# Fitting a nanobody to an accessory gland protein

The site on this pancrustacean accessory gland protein posed a problem of mixed chemistry. Hydrophobic side chains lay among aspartates, a glutamate and lysines, beside an accessible stretch of strand backbone. A binder had to cover the oily surface without leaving polar groups cut off from both water and bonding partners. All structures here were modeled, and every effect on binding is a prediction rather than a measurement.

Target sequence: MIKTASPSDDLPIGTDKQGNIVLKIQAKPGAKVNGITGMDSEGVGVQISAPPVEGEANSELVKYIASVLGLRKSDVSLDRGSRSRQKTLVVTGSCITKEDVLNKLKMEIDRN

Starting nanobody: EVQLVESGGGLVQAGGSLRLSCVASGINLNGNLNAWYRQPPGNERDWVATIGNRSAYYADSVKGRFTVSRDNAKNTLYLQMNSLEPEDTATYYCWDWKNLIWGQGTLVTVSS

Computed backbone of the complex, before any changes:
Amino acid sequence: MIKTASPSDDLPIGTDKQGNIVLKIQAKPGAKVNGITGMDSEGVGVQISAPPVEGEANSELVKYIASVLGLRKSDVSLDRGSRSRQKTLVVTGSCITKEDVLNKLKMEIDRN
Amino acid sequence: EVQLVESGGGLVQAGGSLRLSCVASGINLNGNLNAWYRQPPGNERDWVATIGNRSAYYADSVKGRFTVSRDNAKNTLYLQMNSLEPEDTATYYCWDWKNLIWGQGTLVTVSS
Repeated sequence: MIKTASPSDDLPIGTDKQGNIVLKIQAKPGAKVNGITGMDSEGVGVQISAPPVEGEANSELVKYIASVLGLRKSDVSLDRGSRSRQKTLVVTGSCITKEDVLNKLKMEIDRN
Repeated sequence: EVQLVESGGGLVQAGGSLRLSCVASGINLNGNLNAWYRQPPGNERDWVATIGNRSAYYADSVKGRFTVSRDNAKNTLYLQMNSLEPEDTATYYCWDWKNLIWGQGTLVTVSS
């Protein structure tokens, strides 16, 4: 059996030990509208329609990503990077796959 | 000017093989996440495969038959398609997640 999970994976969408989806995010607060701005090995670029105030930007980021993925806000949590533009979000309580995430991110890019 | 140009499409019999190329100019593919998508006639564009520097991911429908690769020295993304089925008939597009750029597409027709 080929193991696909690796610490050296360069996709910003991964899984943790419990099988939860883990997203690396590069956040940019202070935008007029929420949006997905691209993706590379360092993360999914996300612009956030919220003031550059830590709690407000983090809350809006979690809400926005949950909406893009078609999930409840409670299904998405901020795991790391509360005070950083480089953040880690974890998706729990869902059977969403990496393919689902890629498709939904692409759909959001296409909508804008 | 930034461009992605696909080539290698054509008519092939079921069970056959085909290799697609996507040459990038104006950007360097090294460090980017690149993908192949396909659009069957009359349908939406579907994800096929994604590649970073070390890892590749595939849609379930193509696993074991298709291989994505990248030659960073030639700035070229490849898709090797084996055991082709009529359901693989589509226009194939390369995509760069960093710059949000599509190629123009190359048509693959698989006859039974």

Numbering is sequential along each chain and follows no antibody scheme.

At the start, the binder's CDR2 formed hydrogen bonds with target loop residues D9 and D10, while L33 in CDR1 lay between that loop and a target strand. In CDR3, W97 bridged target M39 in the strand and L105, K106 and I109 in a helix. The binder's framework residues Y37, W47 and W102 also rested against the helix.

## L33G + G52A

Computed binding went down sharply with L33G + G52A. Binder L33 had packed against target L11, P12, M39 and D40, while G52 in CDR2 only grazed target D10. The variant could not be placed reliably. Removing the leucine may have left a hollow, although the added methyl at position 52 could also have contributed.

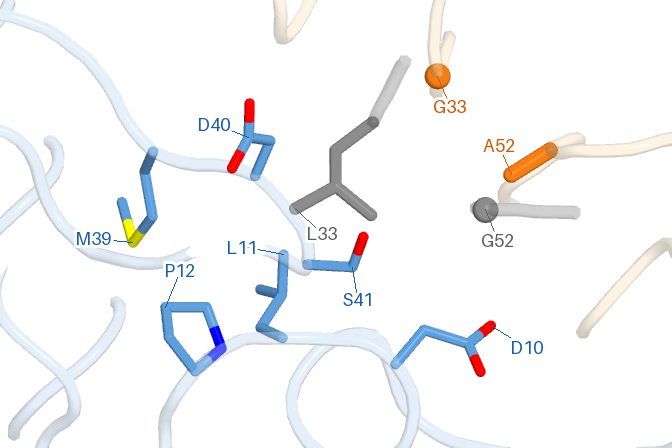
L33G + G52A near target D10, L11, P12, M39 and D40, with old side chains in gray, new ones in orange and target residues in blue. Dashes in these pictures mark polar contacts in a single prediction; some don't hold up in repeat predictions, and the text doesn't count them.

## R54Q + K98Y

The variant R54Q + K98Y ranked far lower than the starting design. In CDR2, R54 had touched target S8 and bonded to D10 through its own backbone. Binder K98, in CDR3, had formed a salt bridge with target D40. No dependable pose emerged. Both substitutions removed positive charge near acidic residues, a plausible cost that could not be divided between them.

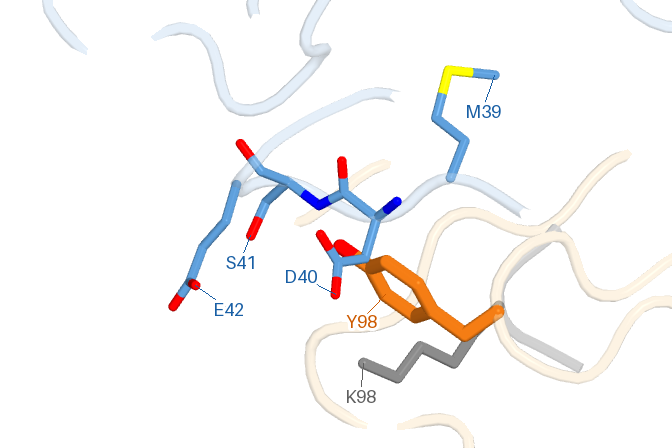
K98Y laid onto the earlier design's pose, near target M39, D40, S41 and E42.

## G31N + W95E

Together, G31N + W95E were predicted to diminish binding. G31 in CDR1 had only brushed target D40 and S41, whereas W95 in CDR3 had lain against target K106. The new pose was uncertain. Glutamate can pair with lysine, but it lacks the broad ring that tryptophan offers to lysine's hydrocarbon stem, which may explain part of the loss.

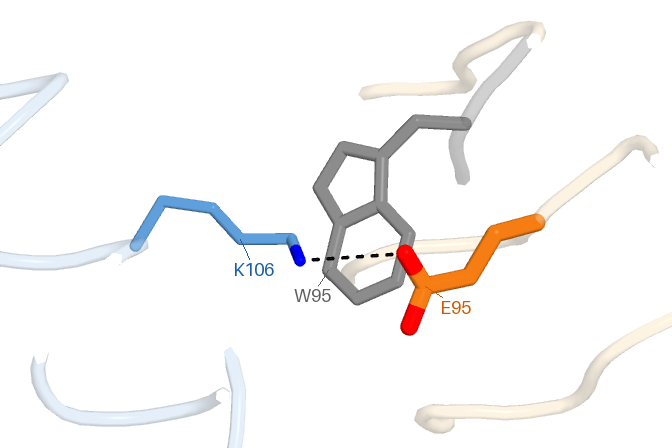
W95E beside target K106.

## L33E + S55I

L33E + S55I was expected to reduce affinity greatly. One substitution put a carboxylate where leucine had met target L11 and M39, and the other removed the CDR2 hydroxyl that had bonded to target D9. The model found no convincing placement. Burying a negative charge close to target D40 was one possible cause.

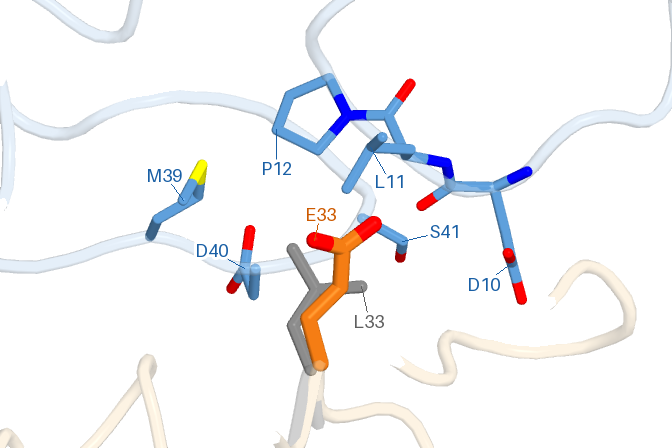
L33E superimposed on the earlier design's pose, among target L11, P12, M39 and D40.

## L100I

With L100I, computed binding went down. This CDR3 leucine had contacted target I109, and isoleucine kept that contact while also reaching target T37 and G38. The added contacts did not explain the decline, and the starting design remained the current lead.

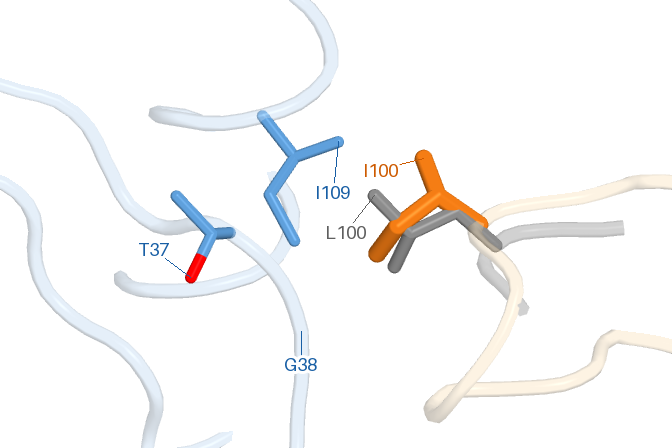
L100I beside target T37, G38 and I109.

## L33V + N53G

L33V + N53G was predicted to boost binding greatly, and this variant became the current lead. Binder V33 still packed against target L11, M39 and D40, but no longer against P12. In CDR2, G53 hardly touched target D10, to which the N53 backbone had been bonded. Elsewhere, binder G31 gained a backbone-to-backbone hydrogen bond with target S41, and binder W47 lost its contact with target L102. The smaller residues may have let CDR1 settle closer to the target.

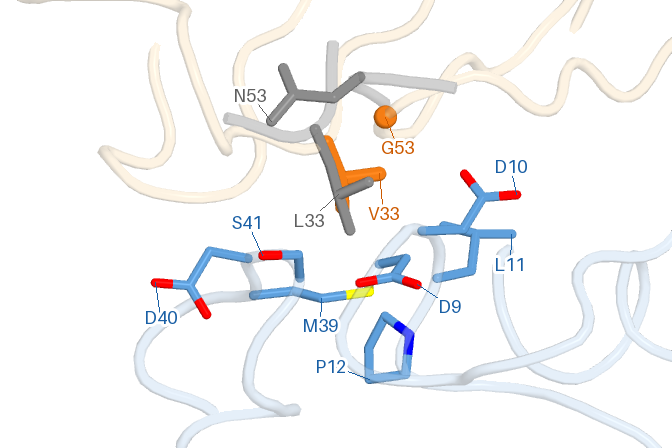
L33V + N53G near target D10, L11, P12, M39, D40 and S41.

## K98N

On its own, K98N ranked far lower than the current lead. The binder's lysine had lain along target D40 while its backbone paired with that of target M39. With asparagine, no reliable pose was found. A short, neutral amide probably replaced neither lysine's reach nor its attraction to the aspartate.

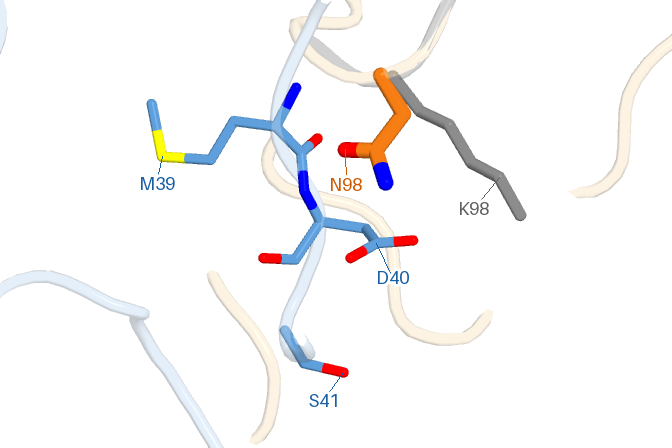
K98N laid onto the earlier design's pose, beside target M39, D40 and S41.

## V33L

The reversion V33L was expected to reduce affinity. Leucine regained target P12 and kept L11, M39 and D40, so touching more residues was again no advantage. Because binder G53 stayed in place, this comparison isolated a preference for valine, perhaps a matter of fit. It did not establish what N53G had contributed.

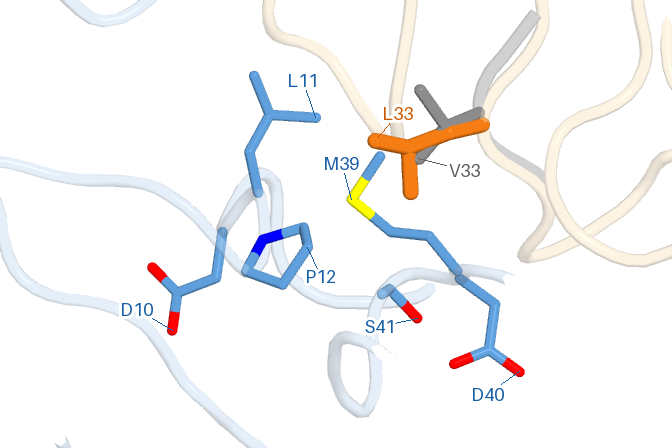
V33L among target L11, P12, M39 and D40.

## W97L

Computed binding went down steeply after W97L. The CDR3 tryptophan had spanned target M39, L105, K106 and I109 and shared a backbone hydrogen bond with M39. The leucine variant had no trustworthy placement. Although hydrophobic, leucine was probably too small to reach both strand and helix.

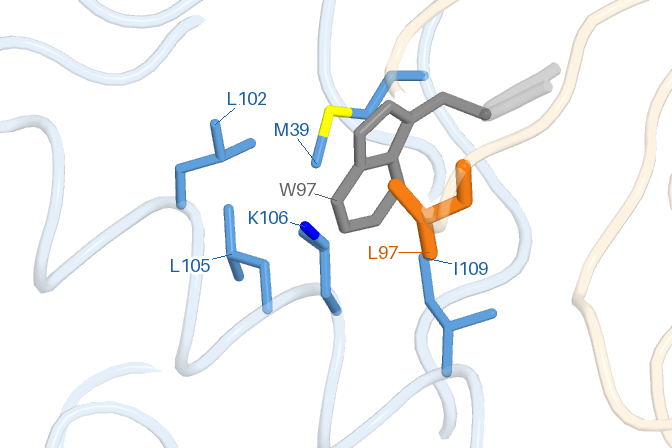
W97L facing target M39, L102, L105, K106 and I109.

## G31K + K98L

The pair G31K + K98L was predicted to diminish binding greatly. Binder G31 and K98 had made backbone hydrogen bonds with target S41 and M39, respectively, and the lysine had also contacted target D40. The variant's pose was unresolved. Adding a lysine to CDR1 while removing one from CDR3 preserved net charge, suggesting that local shape and charge placement mattered more than the total.

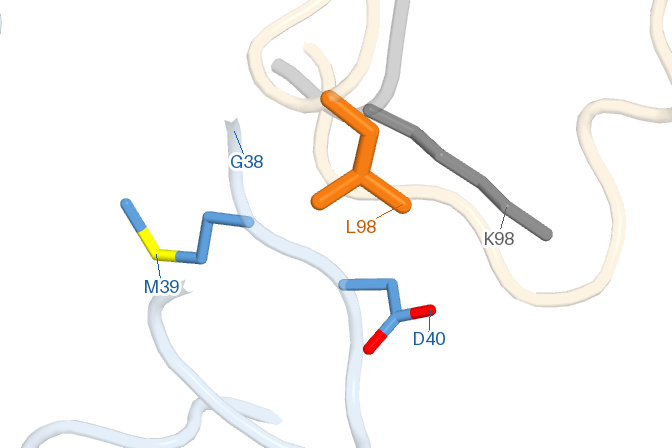
K98L overlaid on the earlier design's pose, near target G38, M39 and D40.

## G52D + L100Y

G52D + L100Y ranked much lower. Binder G52 had skimmed target D10 and L11, and binder L100 had rested on target G38 and I109. No clear binding mode was predicted. The new aspartate may have repelled D10, or the tyrosine ring may have crowded the space between strand and helix.

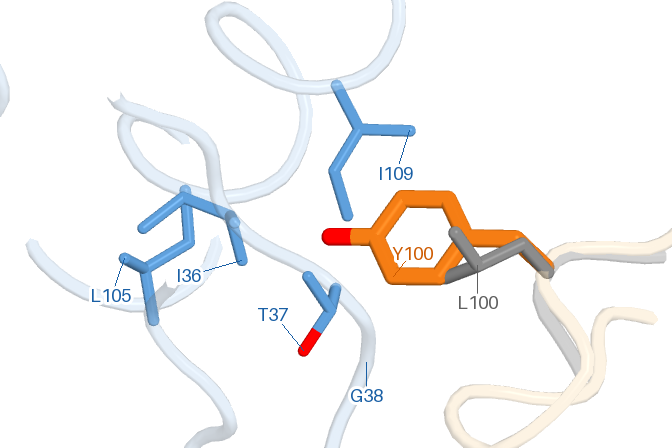
L100Y laid onto the earlier design's pose, near target T37, G38, L105 and I109.

## A56S + Y57Q

Computed binding went up with A56S + Y57Q, and both CDR2 substitutions entered the current lead. Binder A56 had made no consistent contact, and serine only grazed target L11. Glutamine kept the tyrosine's contact with L11, reached target K98 and hydrogen-bonded to the backbone of target I13.

The framework also engaged target L102 through Y37 and W47, although binder R45 approached the similarly charged target K106. Binder G31 and K98 lost their backbone bonds to the target, and the lysine stopped packing against D40. Position 57 seemed the likelier source of the net gain, but neither substitution was tested alone.

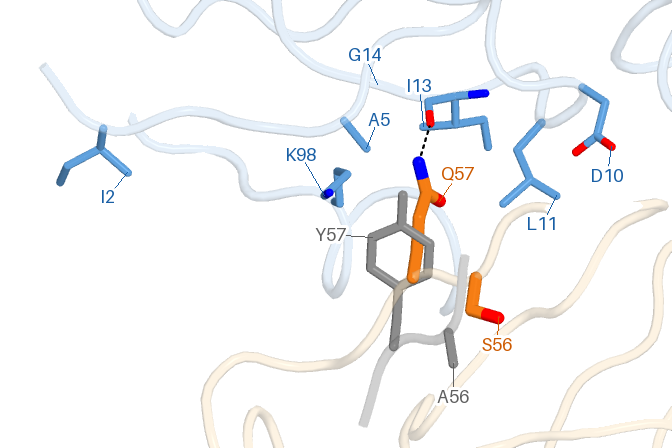
A56S + Y57Q near target D10, L11, I13 and K98.

## Q57L

Q57L was expected to enhance affinity, and it was carried into the current lead. Leucine gave up the hydrogen bond to target I13 but stayed against target L11 and K98. The pose shifted: binder G31 bonded to target S41 again, binder T50 met target L102, and binder R45 moved away from target K106. Framework hydrogen bonds from Y37 and W47 to target L102 and N103 were lost.

Leucine may have suited the nonpolar surface of L11 and the lysine stem better than polar glutamine or bulky tyrosine. Some of the benefit could also have come from the shift itself.

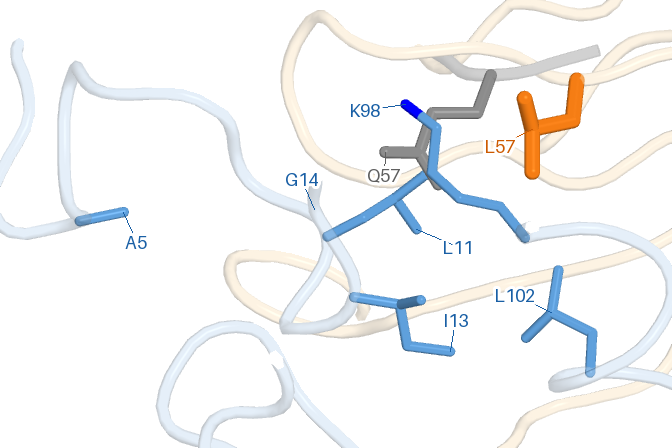
Q57L near target L11, I13, K98 and L102.

## G31R + T50D

With G31R + T50D, the design ranked far lower. Binder R31 retained the backbone bonds to target S41, and D50 in CDR2 still touched target L102. However, binder R54 lost its bond to target D10, and binder W97 lost contact with L102. Holding a carboxylate against leucine probably carried a desolvation cost, though the arginine could not be cleared of a role.

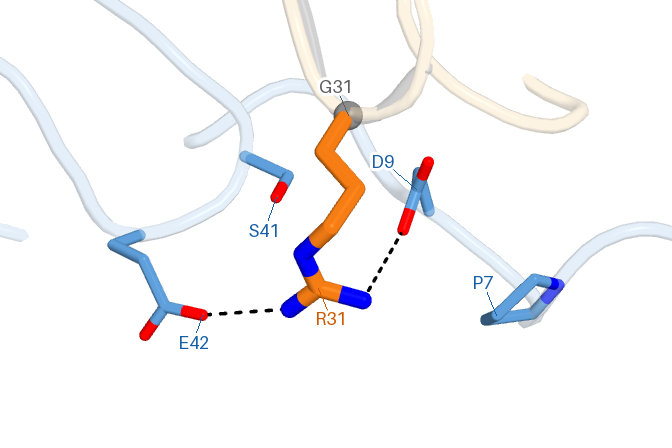
G31R near target P7, D9, S41 and E42.

## S55R + L100S

S55R + L100S was predicted to diminish binding substantially. Arginine kept the serine's contact with target L11 and added a salt bridge to D10, while binder R54 lost its backbone bond to that aspartate. Binder S100 scarcely reached target G38 and I109, which leucine had covered, although binder W95 now touched I109. The lost hydrophobic packing may have outweighed the new charge pair.

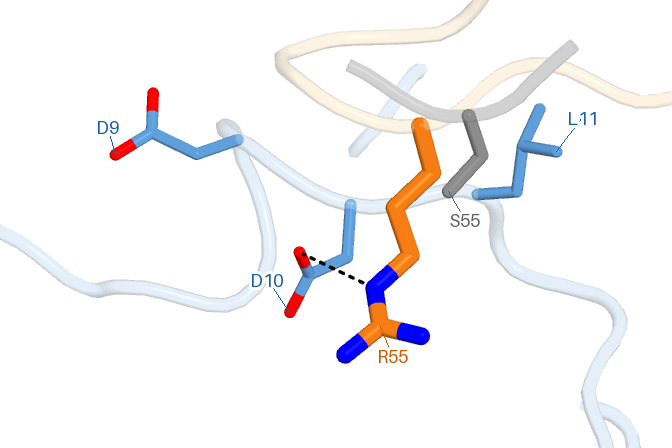
S55R beside target D9, D10 and L11.

## G31A + K98Y

For G31A + K98Y, computed binding went down by a wide margin. Binder G31 had bonded to target S41, and binder K98 had combined a backbone bond to target M39 with a salt bridge to D40. The variant could not be positioned with confidence. The result matched the earlier losses on replacing this lysine, although alanine may have added a penalty.

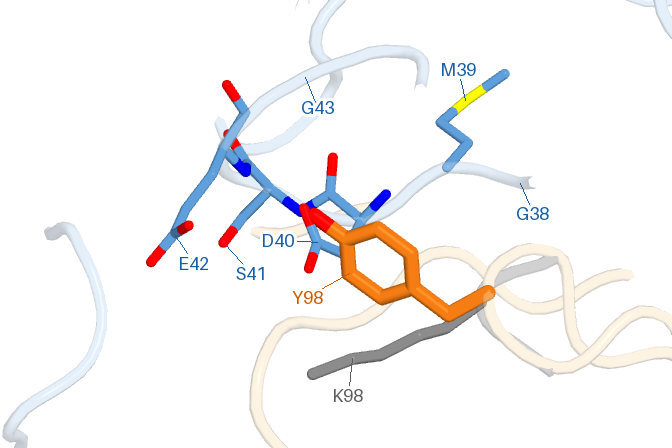
K98Y superimposed on the earlier design's pose, near target M39, D40, S41 and E42.

## G31T + V33E

A large reduction in affinity was expected from G31T + V33E. Threonine lost the glycine's bonds to target S41 and made no lasting contact. Glutamate bonded to the S41 backbone and kept target M39 and D40, but lost L11. Binder T50 and W97 left target L102, and binder K98 lost its backbone bond to M39. New contacts with target D9, G38 and N103 apparently did not compensate. As with L33E, an acid beside D40 was a plausible but unisolated cause.

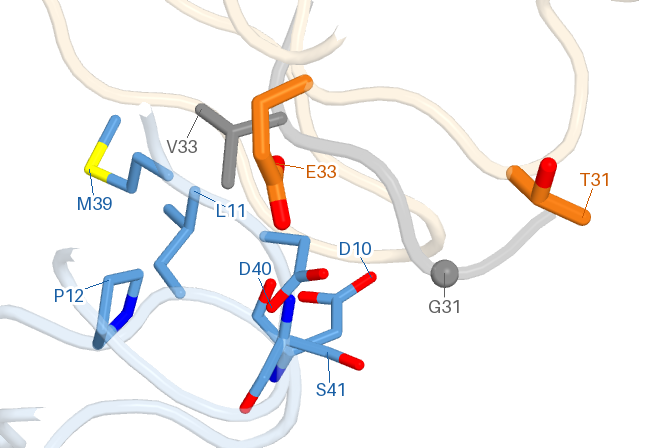
G31T + V33E near target L11, M39, D40 and S41.

## Y58H

Y58H ranked about the same as the current lead and was not kept. This CDR2 tyrosine had only brushed target E99, and histidine had no regular partner, consistent with a position at the margin of the interface.

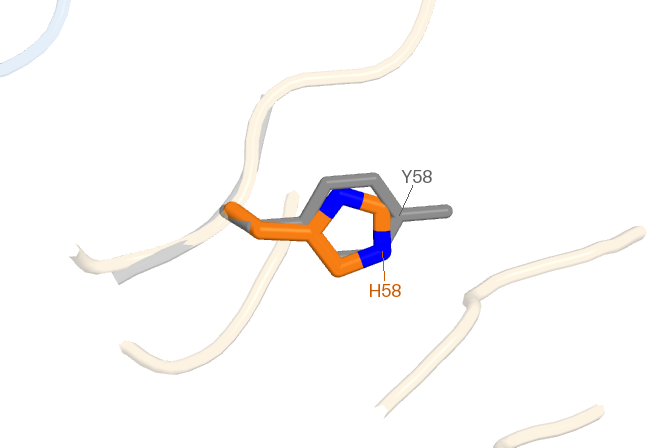
Y58H, with no target residue close enough to be drawn.

## R54S

R54S left computed binding essentially unchanged, so the current lead retained arginine. Serine preserved the backbone hydrogen bond to target D10 and added a bond through its hydroxyl. This suggested that the long, charged side chain was dispensable here, and that K98Y was the likelier cause of the earlier R54Q + K98Y result.

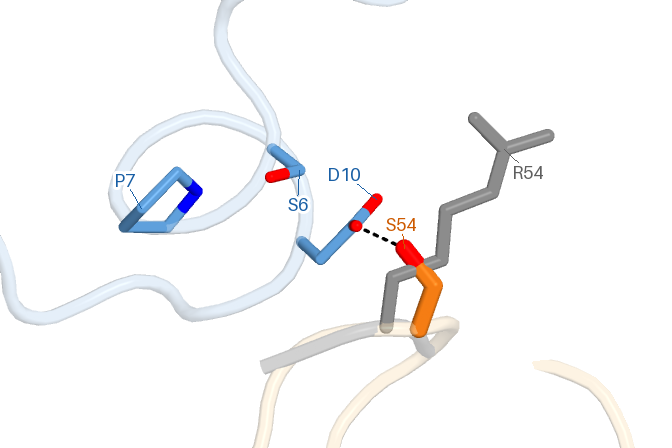
R54S near target S6, P7 and D10.

## The final design

The best design overall arose from Q57L. It differed from the start by L33V + N53G + A56S + Y57L, ranked far higher and had a confidently predicted interface.

Final sequence: EVQLVESGGGLVQAGGSLRLSCVASGINLNGNVNAWYRQPPGNERDWVATIGGRSSLYADSVKGRFTVSRDNAKNTLYLQMNSLEPEDTATYYCWDWKNLIWGQGTLVTVSS

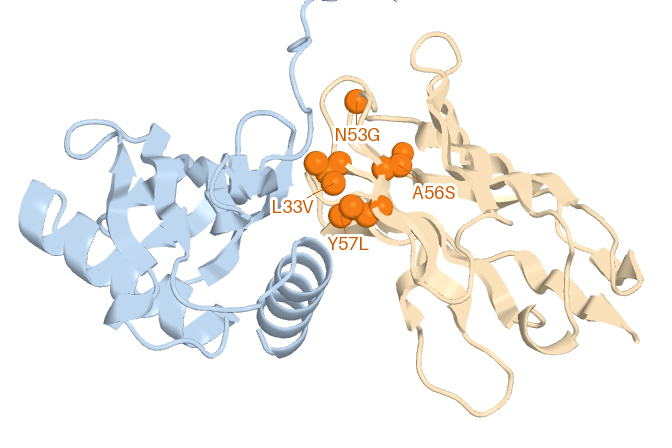
The whole final complex, with the target in pale blue, the binder in pale orange and side chains that differ from the start as orange spheres.

## What this target wanted from a binder

The predictions favored a large aromatic residue at the center. Binder W97 joined target M39 to the helix, and leucine could not stand in for it. Binder Y37, W95 and W102 surrounded target K106, though their separate contributions were not tested. Around this core, aliphatic shape mattered: valine was preferred to leucine at binder position 33, leucine to isoleucine at 100, and leucine to glutamine at 57.

Among the polar contacts, the models favored lysine at binder position 98 beside target D40, along with backbone hydrogen bonds to target M39, S41 and D10. Glycine was the safest choice at binder position 31, although it was only ever replaced alongside another substitution. Binder positions 54 and 58 tolerated the single substitutions tried.

The predictions argued against replacing binder W97 or K98. Less directly, since the evidence came from paired substitutions, they disfavored acids at binder positions 33, 50, 52 and 95, glycine at 33 and serine at 100. Extra contacts alone did not ensure better computed binding, which was strongest with well-fitted nonpolar side chains and intact backbone pairing.